An arginine juts from a helix of the target, a DUF2849 domain-containing protein from Acetobacteraceae. It shares the binding site with a second arginine and with nonpolar side chains spread over helix and loops. The binder is a helical minibinder of 72 residues.

Target sequence: MKRPVRLSSGEKLVLTANRLLDGRIVWWGTGGSWEPRLAKALLLDPDGAEQVLEEAQKTSQRDGVVGIYEVAVRDTTPAEPVTVREKIRAHGPTVHPQFAVETEQ

Starting binder: SKELEELARALKEEIETYIKNKRKLIKIIRAVKKRNNGEETPELIFLEKGLRKTKRRIRRYYRQYMRVLRAL

Modelled complex:
Amino acid sequence: MKRPVRLSSGEKLVLTANRLLDGRIVWWGTGGSWEPRLAKALLLDPDGAEQVLEEAQKTSQRDGVVGIYEVAVRDTTPAEPVTVREKIRAHGPTVHPQFAVETEQ
Amino acid sequence: SKELEELARALKEEIETYIKNKRKLIKIIRAVKKRNNGEETPELIFLEKGLRKTKRRIRRYYRQYMRVLRAL
């Protein structure tokens, strides 16, 4: 039994999944299809998210995606994931400043 | 450090997800091969390319995971 994602002020929900055939991380877009970039994801309020999740799950086999779930993002331009796991999913595994900054000056 | 421990945990979770998905893709490839009597079809070639991409993602994530662990 999955618990609903709790949102803080200034946060929205997005749907994410993995494309099975190439492992790409994707986000449910405004056009009712999966997008490779978080910037194109449909931002959802909790009230509407359940219906959209059900729609996405019904088409998941057709769309070739697995592991659909809701995640919180900051409602900014562009939207930004809240958790470290979702930052990795959106931006790749080398997102931590220590590994990027250590080579700069 | 707490930040590095959280990062390691997140990377490990993603690796586990990719391994689960790799196993699923291997099962699909085996089923397609059985249906085709082992013949290489465009569908099978595409699936095998996808498996190579998935393996490559696992290696990339694992390298970063080990970098993080060594920095703890």
């Amino acid at each position: 039994m999955k618990r609903p994602v709790r949102l803080s002020s200034g946060e929205k929900l997005v749907l994410t999944a993995n494309r099975l055939l190439d492992g790409r991380i994707v986000w449910w877009g405004t056009g009712g299809s999966w997008e490779p970039r978080l910037a194109k994801a449909l931002l959802l309020d909790p009230d509407g998210a359940e219906q959209v999740l059900e729609e996405a799950q019904k088409t998941s086999q057709r769309d070739g995606v697995v592991g659909i779930y809701e995640v919180a993002v900051r409602d900014t331009t562009p939207a930004e994931p809240v958790t470290v796991r979702e930052k990795i999913r959106a931006h790749g595994p080398t997102v931590h400043p220590q590994f990027a900054v250590e080579t700069e000056q | 450090s707490k930040e590095l421990e959280e990062l390691a945990r997140a990377l490990k979770e993603e690796i586990e997800t990719y391994i689960k998905n790799k196993r699923k893709l291997i099962k699909i490839i085996r089923a397609v091969k059985k249906r085709n009597n082992g013949e290489e079809t465009p569908e099978l070639i595409f699936l095998e390319k996808g498996l190579r991409k998935t393996k490559r993602r696992i290696r990339r994530y694992y390298r970063q995971y080990m970098r993080v662990l060594r920095a703890l």

Every structure and outcome here is a computed prediction, and none comes from an experiment.

At the start, the binder's first helix sets E13, E14 and T17 against that arginine, target R85, while its second helix runs past target L21, G23, P93 and F99. Each mutant is made from the incumbent, the best design so far, and compared with it.

The first mutant, L7I+E14K+I28F, gives a large predicted loss. Binder L7 lay against target I88 and H96, E14 formed salt bridges with target R85 and R89, and I28 grazed target L20. Now the binder cannot be placed reliably. A lysine facing arginines is the likeliest culprit, though the changes are not separated.

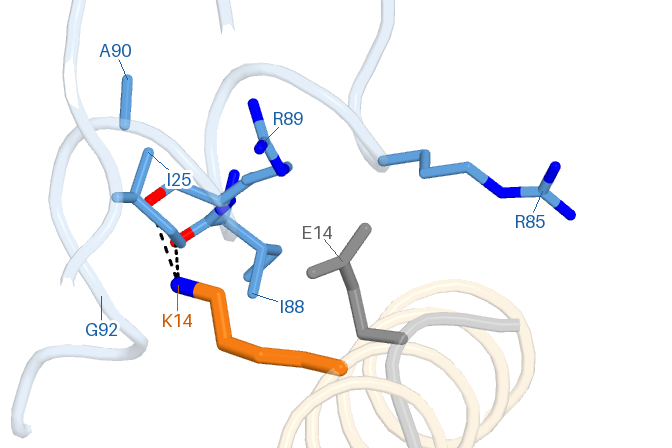
E14K near target R85, I88 and R89, with the old side chain gray, the new one orange and target residues blue. In every panel, a dashed line is a polar contact in that particular model; the text goes by what most predictions agree on, which may be fewer bonds.

Q64V leaves predicted affinity about level. On the second helix, valine keeps the glutamine's contact with target P93 and trades T94 for V101. Elsewhere, binder R67 gains a hydrogen bond to the target backbone and Y18 loses its own. The exchanges may cancel, and the starting design stays.

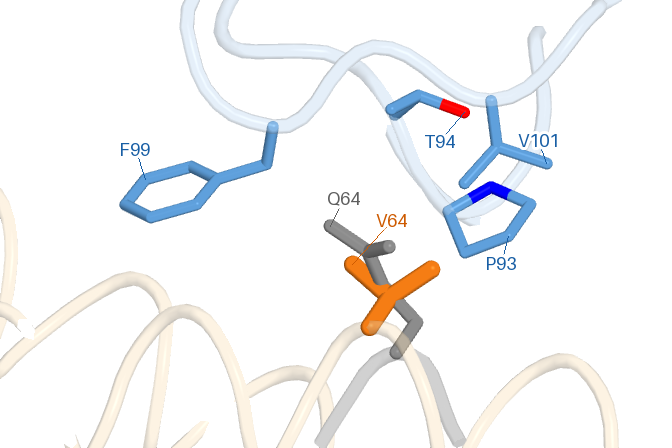
Q64V beside target P93, T94 and V101.

With E6Y+K24W+R57K, predicted binding is far weaker. Binder E6 and K24 only brushed the target, whereas R57 hydrogen-bonded to the backbone of target D22 and rested on G23. The mutant has no dependable bound structure, so contacts cannot show whether added bulk or the lost arginine matters more.

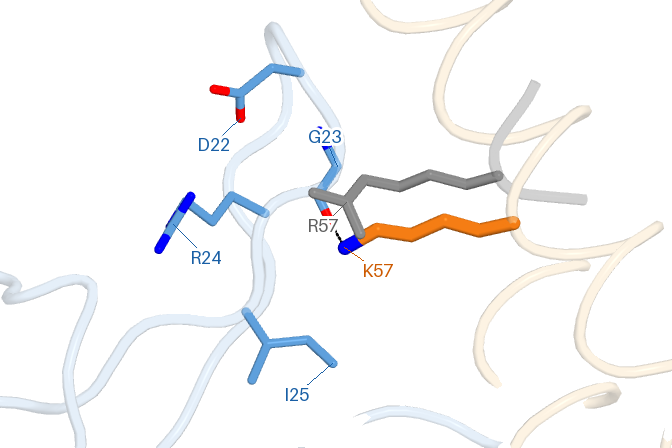
R57K near target D22, G23 and R24.

Y61D+Q64M+R67Y is expected to be a weaker binder. The ring of binder Y61 covered target I88 and P93, but aspartate makes no lasting contact. Methionine still meets target P93, while the new tyrosine gives up target F99 and only skims Q98. Reduced coverage of this nonpolar surface plausibly explains the result.

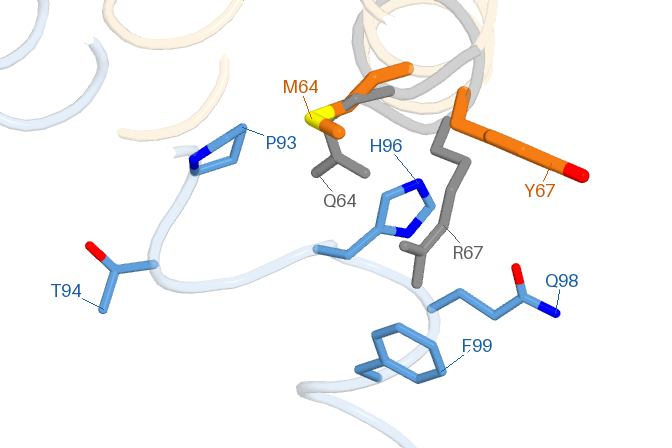
Q64M and R67Y with target P93, Q98 and F99.

Predicted affinity falls steeply with E14F. The salt bridges to target R85 and R89 are gone, and the model finds no convincing way to seat the binder. This change stands alone, so it suggests that position 14 needs its negative charge, which a large hydrophobic ring cannot replace.

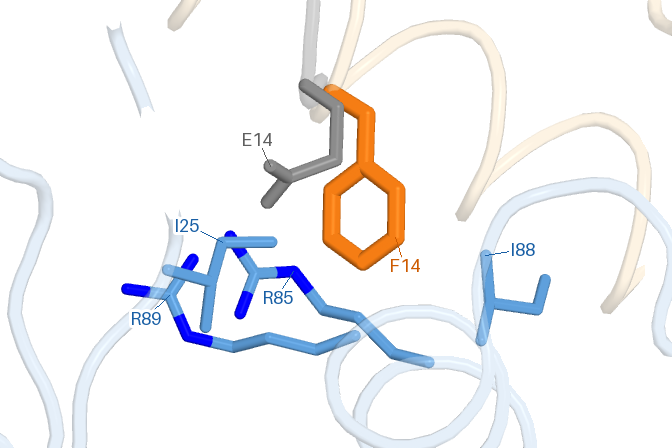
E14F with target R85, I88 and R89.

R57Y brings a predicted gain. The binder's arginine hydrogen-bonded to the backbone of target D22, but it also held a positive charge close to target R24. Tyrosine gives up that bond and still lies on target G23. Relief of repulsion probably helps, and glycine, lacking a side chain, leaves room for a flat ring. This mutant becomes the incumbent.

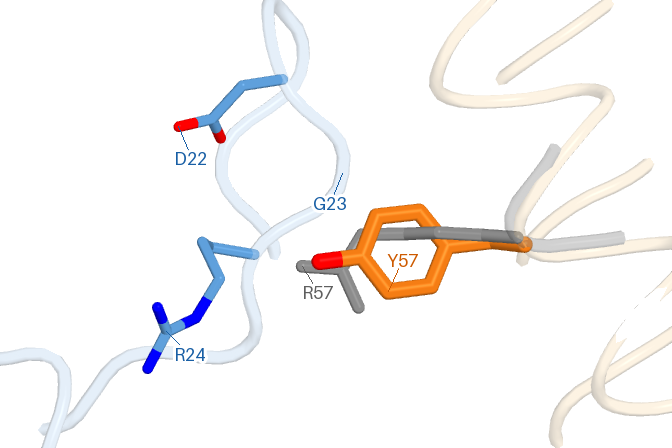
R57Y beside target D22, G23 and R24.

Y57S is far less likely to bind, by the model. Serine loses the ring's contact with target G23 and finds no stable substitute. Since serine is also neutral, removing the charge seems insufficient: the side chain apparently has to reach the loop too.

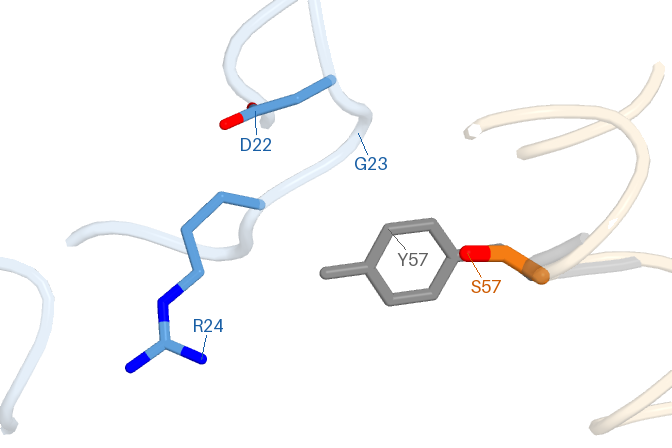
Y57S near target D22, G23 and R24.

Y18R+I28V+R60V makes little difference to predicted binding. Binder R18 preserves the tyrosine's hydrogen bond to the backbone of target G23, V28 drops a marginal contact with target L20, and V60 hardly reaches target P93, where the arginine had rested. The changes may be individually mild or may offset one another, and none is kept.

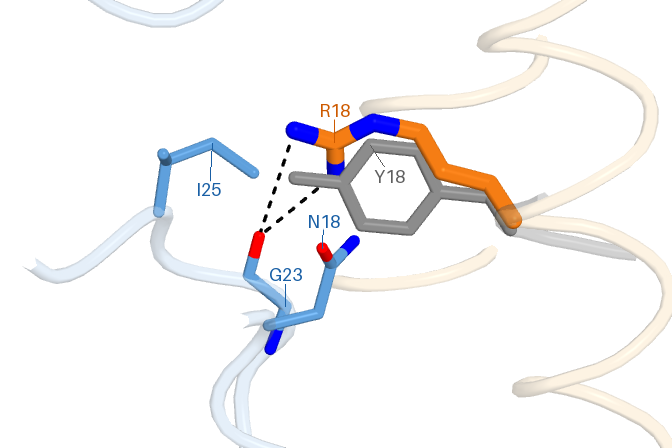
Y18R with target N18, G23 and I25.

T17K causes a large predicted loss. The binder's threonine hydrogen-bonded to target R85. Lysine bonds to target Y69 instead and carries a positive charge close to R85 and R89. New contacts appear at target L20 and L21, but they seem unable to pay for the repulsion and the lost bond.

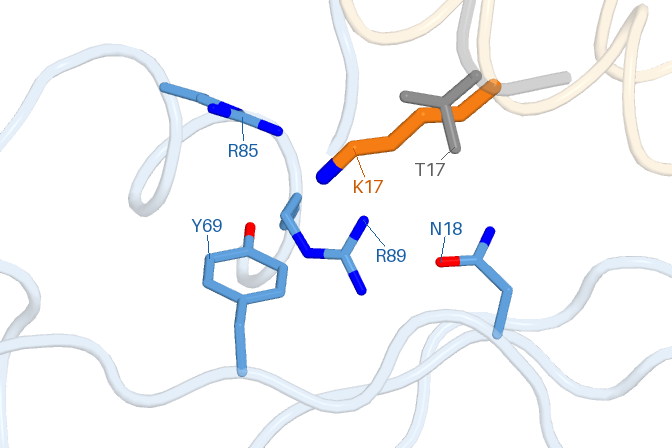
T17K among target Y69, R85 and R89.

For F46H+Y57F+Y61H, predicted affinity falls. Binder F57 still covers target G23, but H46 lets go of target L21, and H61 retains target P93 without I88. The smaller, more polar histidines may cost hydrophobic contact, although a role for the missing hydroxyl at position 57 cannot be excluded.

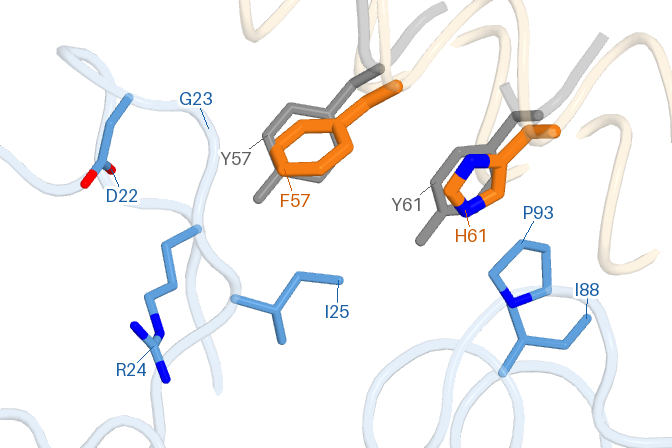
Y57F and Y61H with target G23, I88 and P93.

L7Y+A10G+Y61H is expected to be a stronger binder. Binder Y7 keeps the leucine's contacts with target I88, H96 and F99, adds V84, and hydrogen-bonds to the backbone of P93. Binder G10 largely withdraws from target V84 and R85, perhaps making room for the ring, and H61 again loses target I88. Tyrosine's mix of nonpolar surface and a hydroxyl is an appealing explanation, but the credit belongs to the set. All three changes join Y57 in the new incumbent.

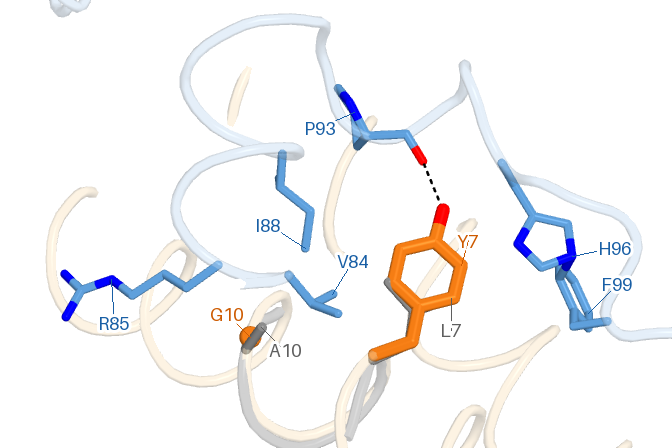
L7Y and A10G with target V84, I88, P93, H96 and F99.

Predicted binding is much weaker for E13Q+K24L+Q64V. Binder Q13 still touches target R85 but cannot form the salt bridge, while L24 and V64 maintain contact with target L20 and P93, respectively. Q64V was neutral in the starting design, which points tentatively to the lost charge at position 13.

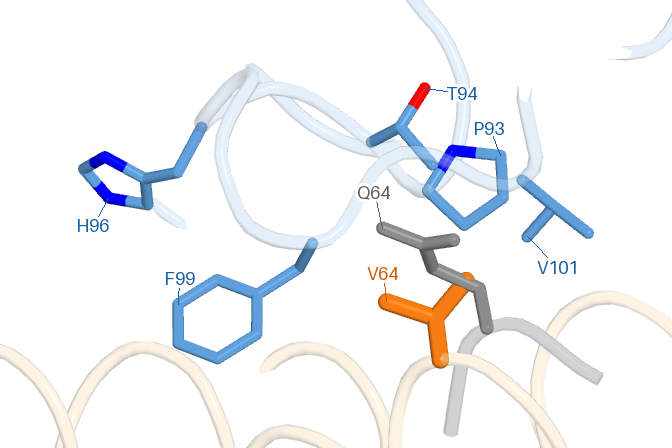
Q64V near target P93, T94 and F99.

L4Q+E6D+Y7W yields a large predicted loss. Binder Q4 puts a polar group where leucine met target F99, and position 6 remains peripheral. Tryptophan hydrogen-bonds to target H96, but it loses the tyrosine's bond to the P93 backbone and its contact with F99. The larger ring may fit less well, though the other changes could share the blame.

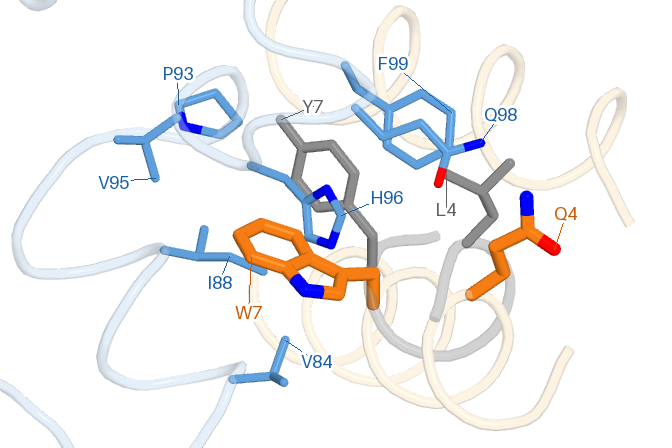
Y7W and L4Q with target I88, P93, H96 and F99.

With R60V alone, predicted affinity drops sharply. The short valine only grazes target P93. Elsewhere, binder E13 loses its salt bridge to target R85, and binder L4 and K24 part from target F99 and L20. The same change was tolerated alongside Y18R+I28V in an earlier incumbent, so its cost appears to depend on the surrounding sequence.

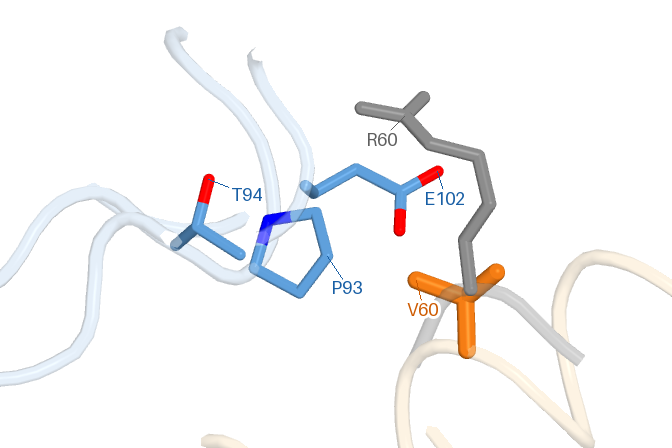
R60V beside target P93, T94 and E102.

L25N is about as likely to bind as the incumbent, by the model. Asparagine stays against target L21 and adds a hydrogen bond to the backbone of L20. Contacts form at target D22 and R24, while binder F46 leaves target L21. Polar groups must shed water to pair, which may be why the extra bonds bring no net benefit. The binder keeps L25.

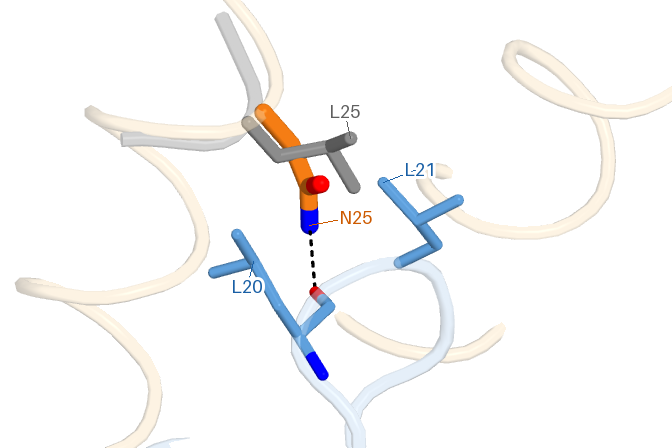
L25N with target L20 and L21.

E13R is expected to be a far weaker binder. The side chain still lies against target R85, but a salt bridge has become a meeting of like charges. Together with the mutant containing E13Q, this suggests that contact at position 13 is not enough without a negative charge.

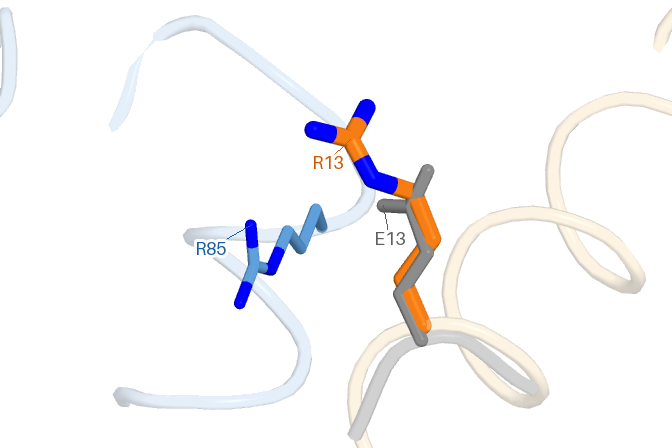
E13R beside target R85.

The best design overall is the standing incumbent, L7Y+A10G+R57Y+Y61H. Its predicted binding is far stronger than that of the start, and its interface is modelled with confidence.

Final binder: SKELEEYARGLKEEIETYIKNKRKLIKIIRAVKKRNNGEETPELIFLEKGLRKTKRYIRRHYRQYMRVLRAL

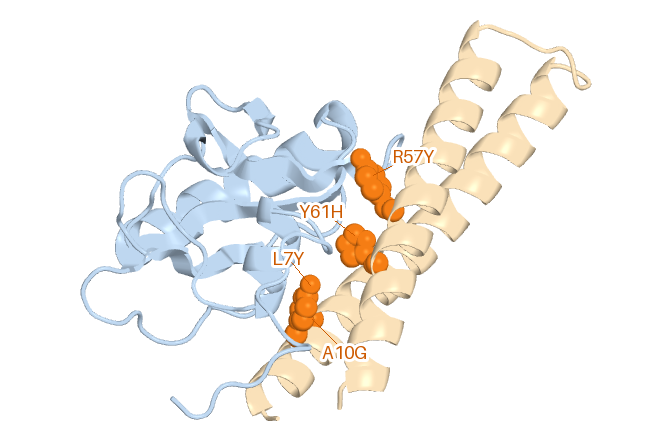
The final complex, with the target pale blue, the binder pale orange and the side chains changed from the start as orange spheres.

The predictions favor a binder that answers target R85 and R89 with glutamates at positions 13 and 14 and a small hydrogen-bonding residue, threonine, at 17. For the patch formed by target V84, I88, P93, H96 and F99, they favor tyrosine at binder position 7, in company with G10 and H61. Binder L4, L11 and V68 supply nonpolar contact around it, and in this setting the long R60 side chain is worth keeping against target P93. Over target G23, the preferred residue at binder position 57 is neutral and large enough to reach, with tyrosine the best supported.

The predictions argue against positive charge near the target's arginines, against removing the acids that pair with them, and against shortening binder positions 57 or 60 until they lose touch. Added contacts around target L20 and L21 bring no evident predicted gain, so matching the charge at target R85 comes first.